# Shaping a minibinder for a Marinobacter phospholipid transport protein

The target is the transporter-binding protein of a phospholipid transport system from Marinobacter. The site is mostly helical, a largely nonpolar surface bordered by arginines.

Target sequence: MKASVTEEGNRLILGGVVTADNALALRQQGERWLSSRTRGDRLSVDLSAVESASSVLLSLLLCWLREARRMNLTLAVKGASGQLLELSRLNGVSHWLTGPA

Starting binder, 81 residues: GLSEKEKVEIVLKELGLNVEDFFEYAYDKKKGTYDKDKVKKFFKKLAKKFNMDEEDAVFLFAAAYAYSSKALNIFKVMMLN

Predicted complex (target, then binder):
Amino acid sequence: MKASVTEEGNRLILGGVVTADNALALRQQGERWLSSRTRGDRLSVDLSAVESASSVLLSLLLCWLREARRMNLTLAVKGASGQLLELSRLNGVSHWLTGPA
Amino acid sequence: GLSEKEKVEIVLKELGLNVEDFFEYAYDKKKGTYDKDKVKKFFKKLAKKFNMDEEDAVFLFAAAYAYSSKALNIFKVMMLN
């Protein structure tokens, strides 16, 4: 199963299916993208092309959100499915996904 | 090559554990969460065995056992605090 990350300036576009076998590479690409961004800009991760919600996807997003905070960057999650949002609530981390845009 | 789950299971097997044994060993009933020192010790072993950073090892474990809420709880203890 395949996933992709596409960088469009201050927008990171995630697509496909995140799995245990592709997740680390995706995480590292997103962290490199974050490291090249400018404080004060509004950054986003767009999930509208993601094909399934999963704990792996949730963990991936939490890593990027954590790294953005460590770098004093503002990162918003866009296009999260209802299923992913529910998974985040069940695991007590929904406040990470619903923070400021 | 080895899958990410197979890498985790190799280290668990070296310790004489399956993943459920590890969850039970690492859980601190008094605090209602996982003991950070016990889980960190495991992730140091995993990281060294497969030549990765400790944070990569934590993430790899969470991804490998993504079907378990216990794995996400360990991820939260290690990565979000």

The binder faces the site mainly through helices 4 and 5, meeting target residues that include L24, R27, V56, L62, C63, R66 and W96. All structures here are predicted, and every verdict on binding is computed from them rather than measured. Each candidate is built from the best design so far, called the reference, and compared with it.

## Candidate 1

Q: What follows from E to H at position 4, E to W at 55, D to E at 56 and F to Y at 59?

A: Predicted binding is greatly reduced, and no reliable complex emerges. In the reference, binder E55 and D56 pair with target arginines, while F59 lies among target residues including L24, L60 and C63. Losing a charge and burying a hydroxyl could both be costly. The reference stays.

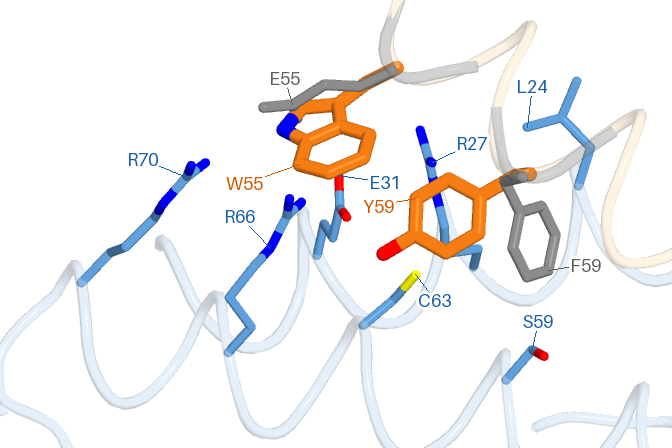
F to Y at 59 and E to W at 55, overlaid on the reference pose near target L24, R27, C63, R66 and R70, with old side chains gray, new ones orange and target residues blue. Throughout, dashed lines are the polar contacts of just the one model drawn; a bond that most other predictions lack is treated as absent in the text.

## Candidate 2

Q: How does helix 5 take L to I at position 72 and M to E at 79?

A: The pair is expected to reduce affinity sharply and is dropped. Binder L72 ordinarily rests against target N91, and M79 against target R66. Glutamate might seem a natural partner for that arginine, but the candidate cannot be placed reliably enough to tell.

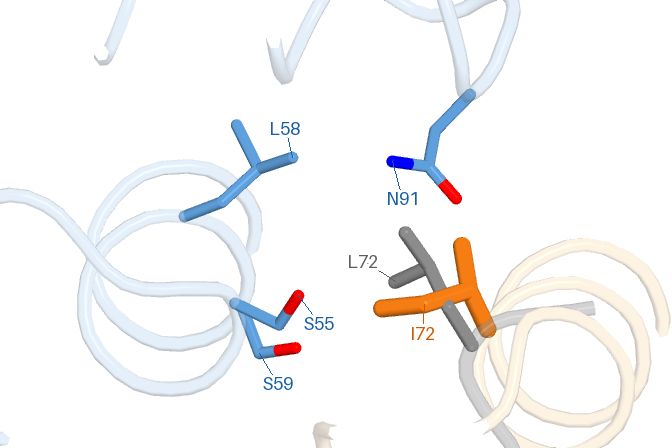
L to I at 72, with target S55, L58, S59 and N91.

## Candidate 3

Q: What about D to S at position 56 with F to E at 75?

A: Predicted binding falls steeply, with no dependable pose, so the reference holds. Serine gives up the charge that pairs with target R27. Glutamate puts a charge where the binder's ring covers target S59, L62 and C63, probably a poor place to shed water.

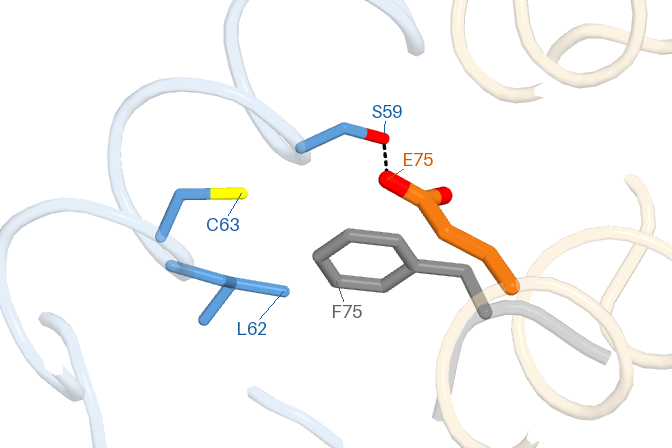
F to E at 75, with target S59, L62 and C63.

## Candidate 4

Q: Suppose the replacements are F to Q at position 59 and K to R at 76?

A: Expected affinity is much lower, the placement is uncertain, and neither is kept. Arginine preserves the charge of binder K76, which hydrogen-bonds to the backbone of target N91. Exchanging the broad F59 ring for a polar amide is the likelier cause.

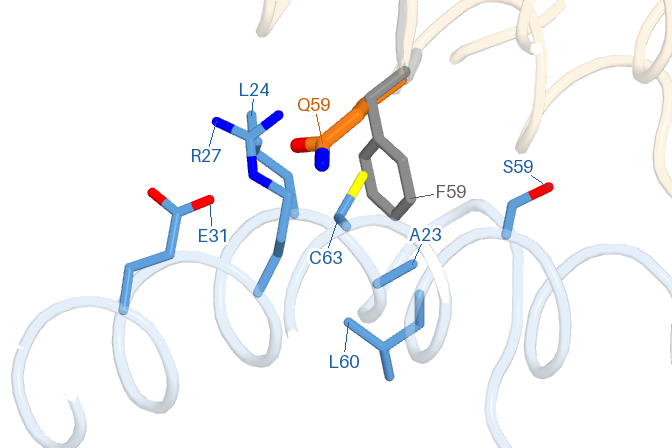
F to Q at 59, overlaid on the reference pose near target A23, L24, R27, L60 and C63.

## Candidate 5

Q: In the loop after helix 4, what comes of A to S at position 66 and Y to E at 67?

A: Predicted binding is improved, and both enter the reference. Binder S66 keeps the backbone hydrogen bond to target S55 and the contact with V56, while position 67 has no lasting partner before or after. The contacts do not explain the gain.

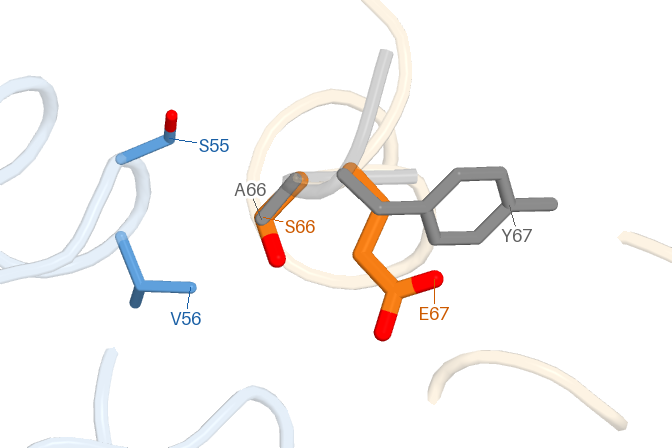
A to S at 66 and Y to E at 67, with target S55 and V56.

## Candidate 6

Q: What is the effect of L to E at position 15, in helix 1, and F to Y at 50, in helix 3?

A: This pair is expected to enhance affinity and is carried forward. Neither position engages the target consistently, yet binder E55 gains a salt bridge to target R27. The effect may be indirect, through the way the binder's helices settle.

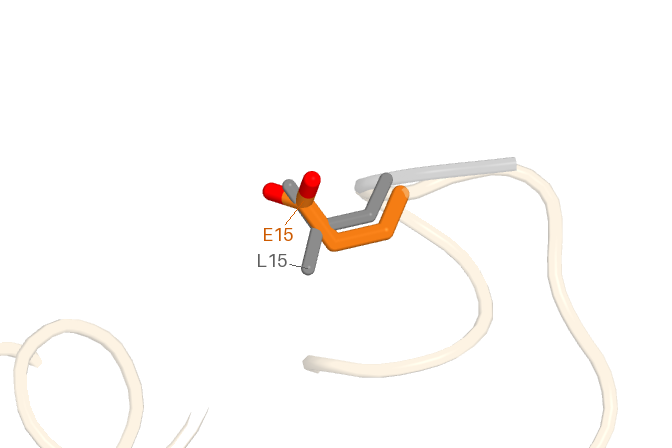
L to E at 15, with no target residue near enough to draw.

## Candidate 7

Q: How do S to H at position 3, A to R at 64, S to I at 66 and M to E at 79 fare?

A: They greatly reduce predicted binding and are discarded. Binder E79 forms a salt bridge with target R66 but lacks methionine's backbone hydrogen bond to it. Binder E4 loses target D21 as K5 picks it up, and E55 trades its bridge to target R27 for a backbone bond. Contacts at 3, 64 and 66 change little. New salt bridges evidently guarantee no gain.

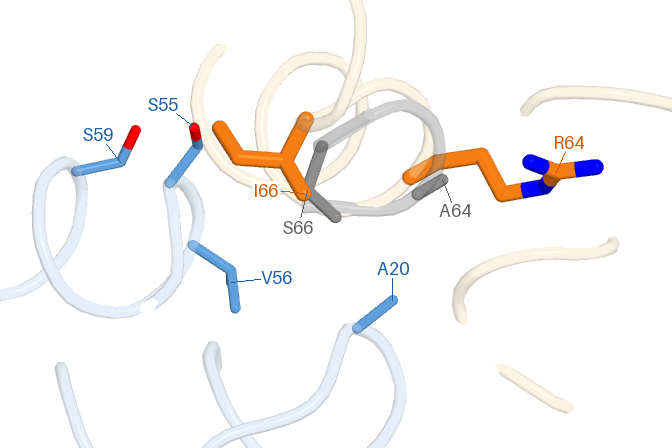
S to I at 66 and A to R at 64, with target A20, S55, V56 and S59.

## Candidate 8

Q: What happens with E to F at position 4, L to Q at 60, S to A at 66 and K to I at 76?

A: Predicted binding is essentially unchanged, so the reference stays. Binder F4 lets go of target D21, ending both a hydrogen bond and a close approach of like charges. I76 keeps target V93 but loses the bond to N91, while Q60 settles against target L24. Gains and losses may cancel.

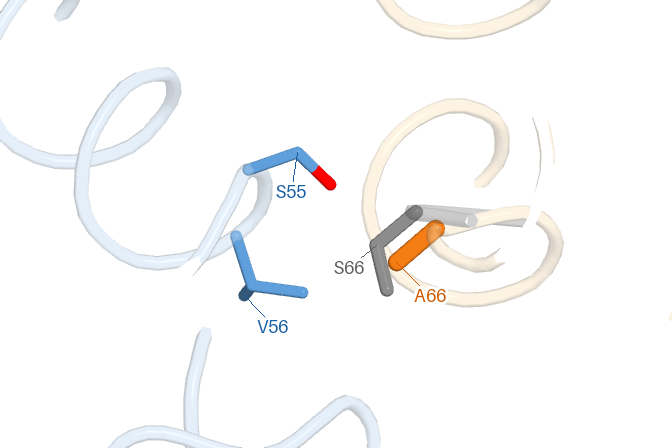
S to A at 66, with target S55 and V56.

## Candidate 9

Q: And S to D at position 3, E to T at 55, F to L at 75 and L to I at 80?

A: A large loss of affinity is predicted, and the set is dropped. Binder T55 cannot make glutamate's salt bridges to target R27, R66 and R70. The smaller L75 no longer reaches target C63, and I80 loses target L62. Both charge pairing and nonpolar coverage appear to suffer.

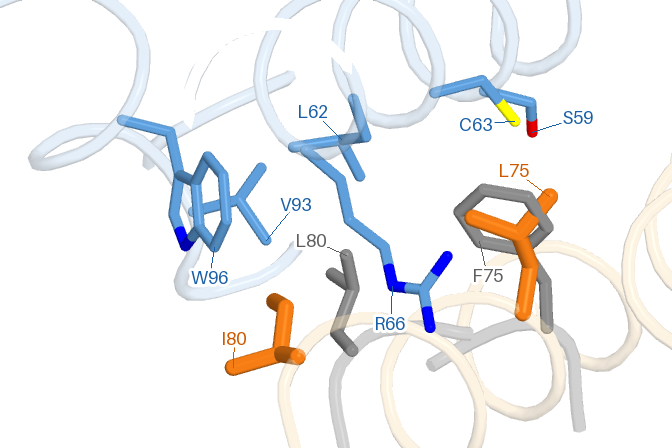
F to L at 75 and L to I at 80, with target S59, L62, C63 and W96.

## Candidate 10

Q: Where do E to I at position 4, E to A at 55, F to Y at 59 and M to E at 79 lead?

A: Predicted binding is far weaker, and the reference holds. Binder Y59 keeps the ring's contacts and adds a hydrogen bond to the backbone of target A23, while E79 again swaps a backbone bond for a salt bridge with target R66. These apparently cannot offset the losses: A55 has no arginine partners, and I4 leaves target A20 and D21.

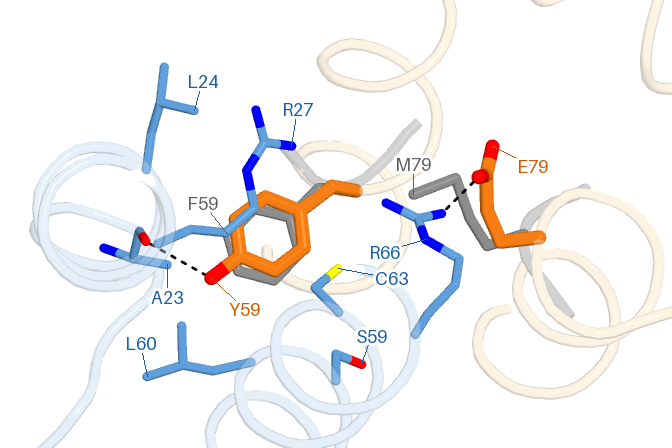
F to Y at 59 and M to E at 79, with target A23, L24, R27, C63 and R66.

## Candidate 11

Q: What do V to I at position 19 and L to I at 80 do?

A: Expected affinity stays about level, and the reference is retained. Position 19, in helix 2, has no regular target partner, and binder I80 meets target L62 and W96 as leucine does. Isoleucine at 80 is therefore unlikely to explain candidate 9 by itself.

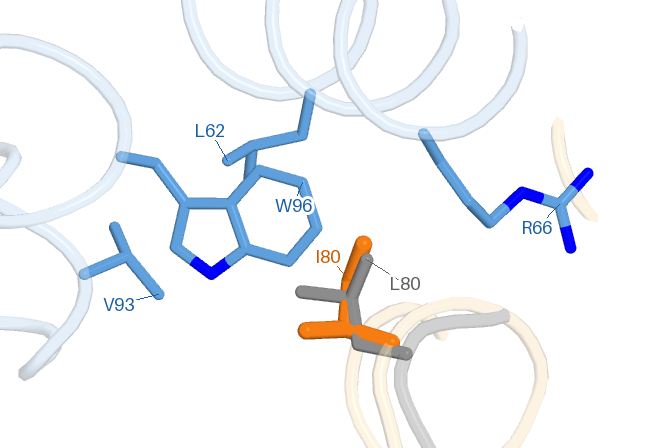
L to I at 80, with target L62, R66, V93 and W96.

## Candidate 12

Q: What results from D to N at position 56, F to Y at 59, A to N at 62 and L to V at 80?

A: Predicted binding is severely reduced, no trustworthy complex forms, and nothing is kept. Asparagine removes the charge that binder D56 offers target R27. At 62, where alanine just grazes target S59, a larger residue may crowd the interface, though the effects cannot be separated.

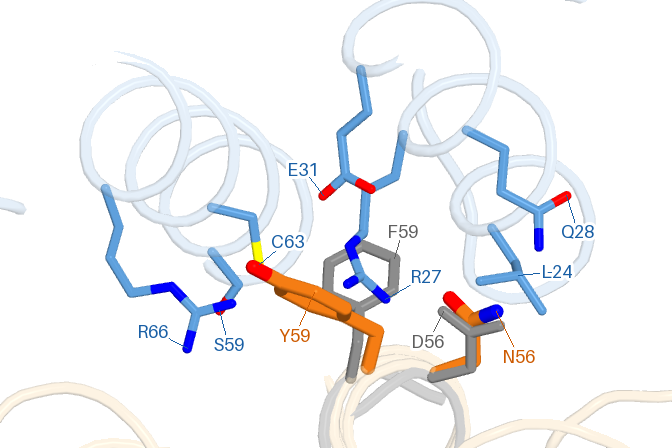
F to Y at 59 and D to N at 56, overlaid on the reference pose near target L24, R27, Q28 and C63.

## Candidate 13

Q: What if E to F at position 4, V to I at 19, K to I at 76 and L to I at 80 are combined?

A: The combination is expected to enhance affinity and becomes the reference. Binder I76 lies against target N91 and V93, I80 adds target R66 to L62 and W96, and binder L60 meets target L24. F4 and I19 have no stable partners, and several polar contacts vanish, including binder E55's bridge to target R27. Closer nonpolar packing may outweigh them. Each replacement has already appeared in a neutral candidate, so none earns the credit alone.

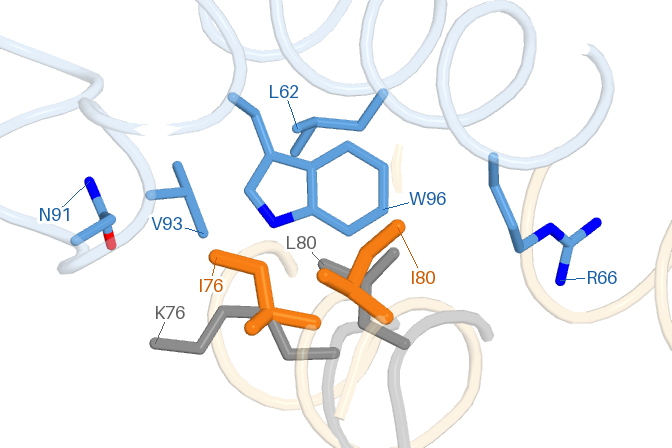
L to I at 80 and K to I at 76, with target L62, R66, N91, V93 and W96.

## Candidate 14

Q: How about L to I at position 60, A to W at 63, F to N at 75 and I to T at 76?

A: Modelled affinity drops drastically and the pose is unresolved, so the reference stays. Binder A63 sits against target A20 and V56, where tryptophan may not fit. N75 and T76 also offer less nonpolar surface to target L62, C63 and V93.

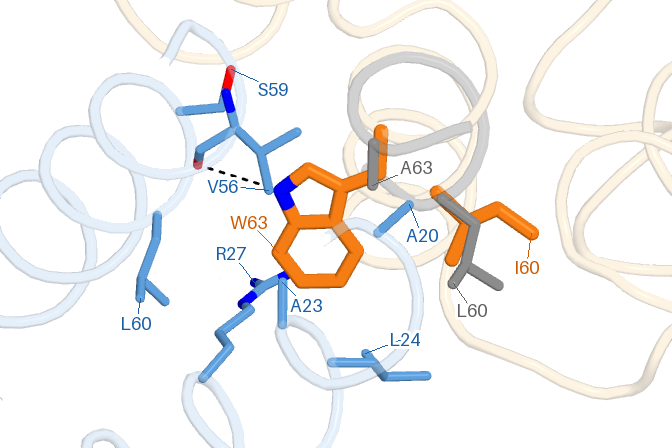
A to W at 63 and L to I at 60, with target A20, L24 and V56 among the neighbours.

## Candidate 15

Q: Within helix 4, what follows from E to D at position 55 and L to H at 60?

A: Predicted binding is reduced, and the pair is set aside. Binder H60 still touches target L24, but D55 pairs with target R66 and loses R70. Aspartate is one methylene shorter than glutamate, which suggests that reach matters as well as charge.

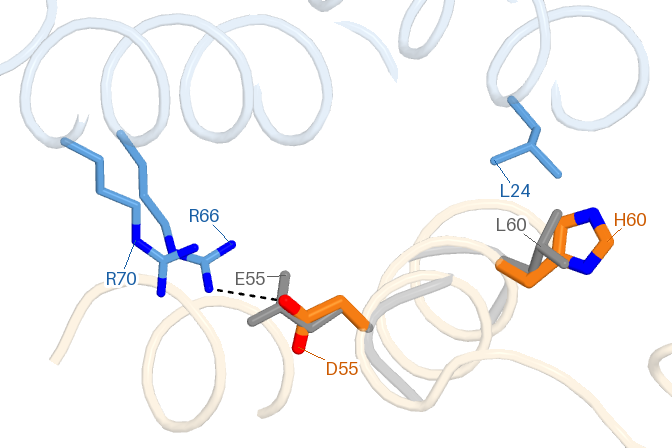
E to D at 55 and L to H at 60, with target L24, R66 and R70.

## Candidate 16

Q: What comes of D to L at position 56 with F to D at 59?

A: These are expected to reduce affinity greatly, leave no convincing pose, and are dropped. Leucine cannot form a salt bridge with target R27. Aspartate at 59 would be near that arginine, but probably also buried among target A23, L24 and L60.

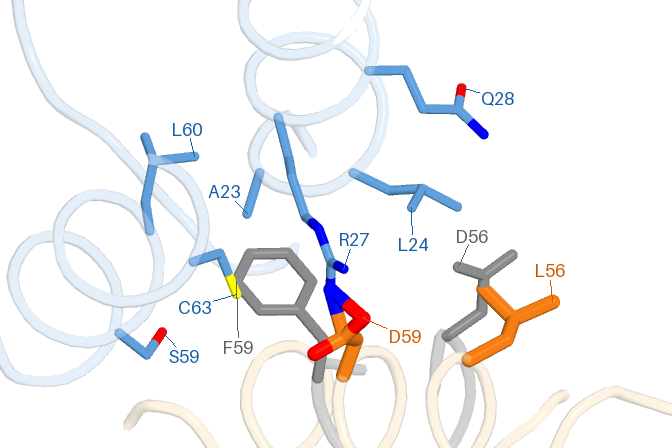
F to D at 59 and D to L at 56, with target A23, L24, R27, L60 and C63.

## Candidate 17

Q: How does the binder respond to S to M at position 66 and I to T at 80?

A: Predicted affinity is lower, and the reference stands. Binder M66 keeps the backbone bond to target S55 and adds contact with V56. T80, however, loses target L62, R66 and W96, and binder M79 loses its backbone bond to R66. A loosened end of helix 5 is the likelier cause.

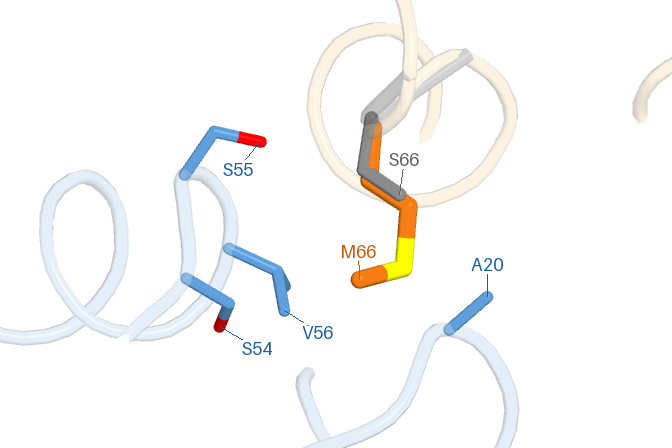
S to M at 66, with target A20, S54, S55 and V56.

## What the predictions favor

The best design is candidate 13, with predicted binding far better than at the start. It carries S66 and E67 from candidate 5, E15 and Y50 from candidate 6, and its own F4, I19, I76 and I80.

Final sequence: GLSFKEKVEIVLKEEGLNIEDFFEYAYDKKKGTYDKDKVKKFFKKLAKKYNMDEEDAVFLFAAAYSESSKALNIFIVMMIN

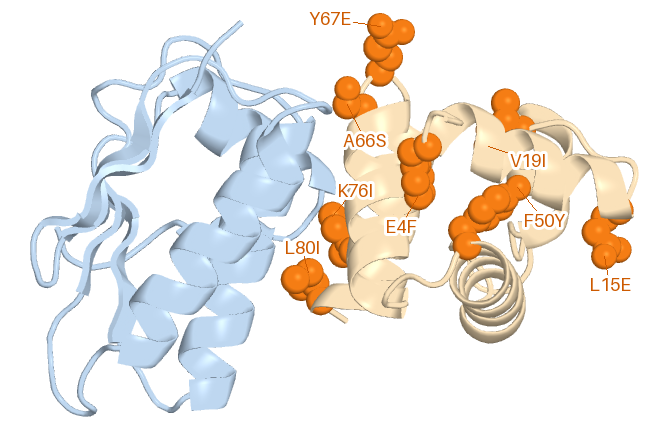
The final complex, with the target pale blue, the binder pale orange and side chains that differ from the start as orange spheres.

Because replacements always come in groups, preferences at single positions are inferences. The predictions favor phenylalanine at binder positions 59 and 75, covering the target surface around L24, L60, L62 and C63. Beside these they favor acids: a long glutamate at 55 for target R66 and R70, and aspartate at 56 for target R27.

Along binder helix 5, they favor nonpolar side chains: leucine at 72, methionine at 79, isoleucine at 76 against target V93, and isoleucine or leucine at 80 against target L62 and W96. Binder position 63 stays small, while 66 bonds to target S55 through the backbone with every side chain tried.

The changes to avoid, on these predictions, are polar or smaller replacements for either phenylalanine, even tyrosine, along with shortening or neutralizing the acids, bulk at 63, glutamate at 79 and a small polar residue at 80.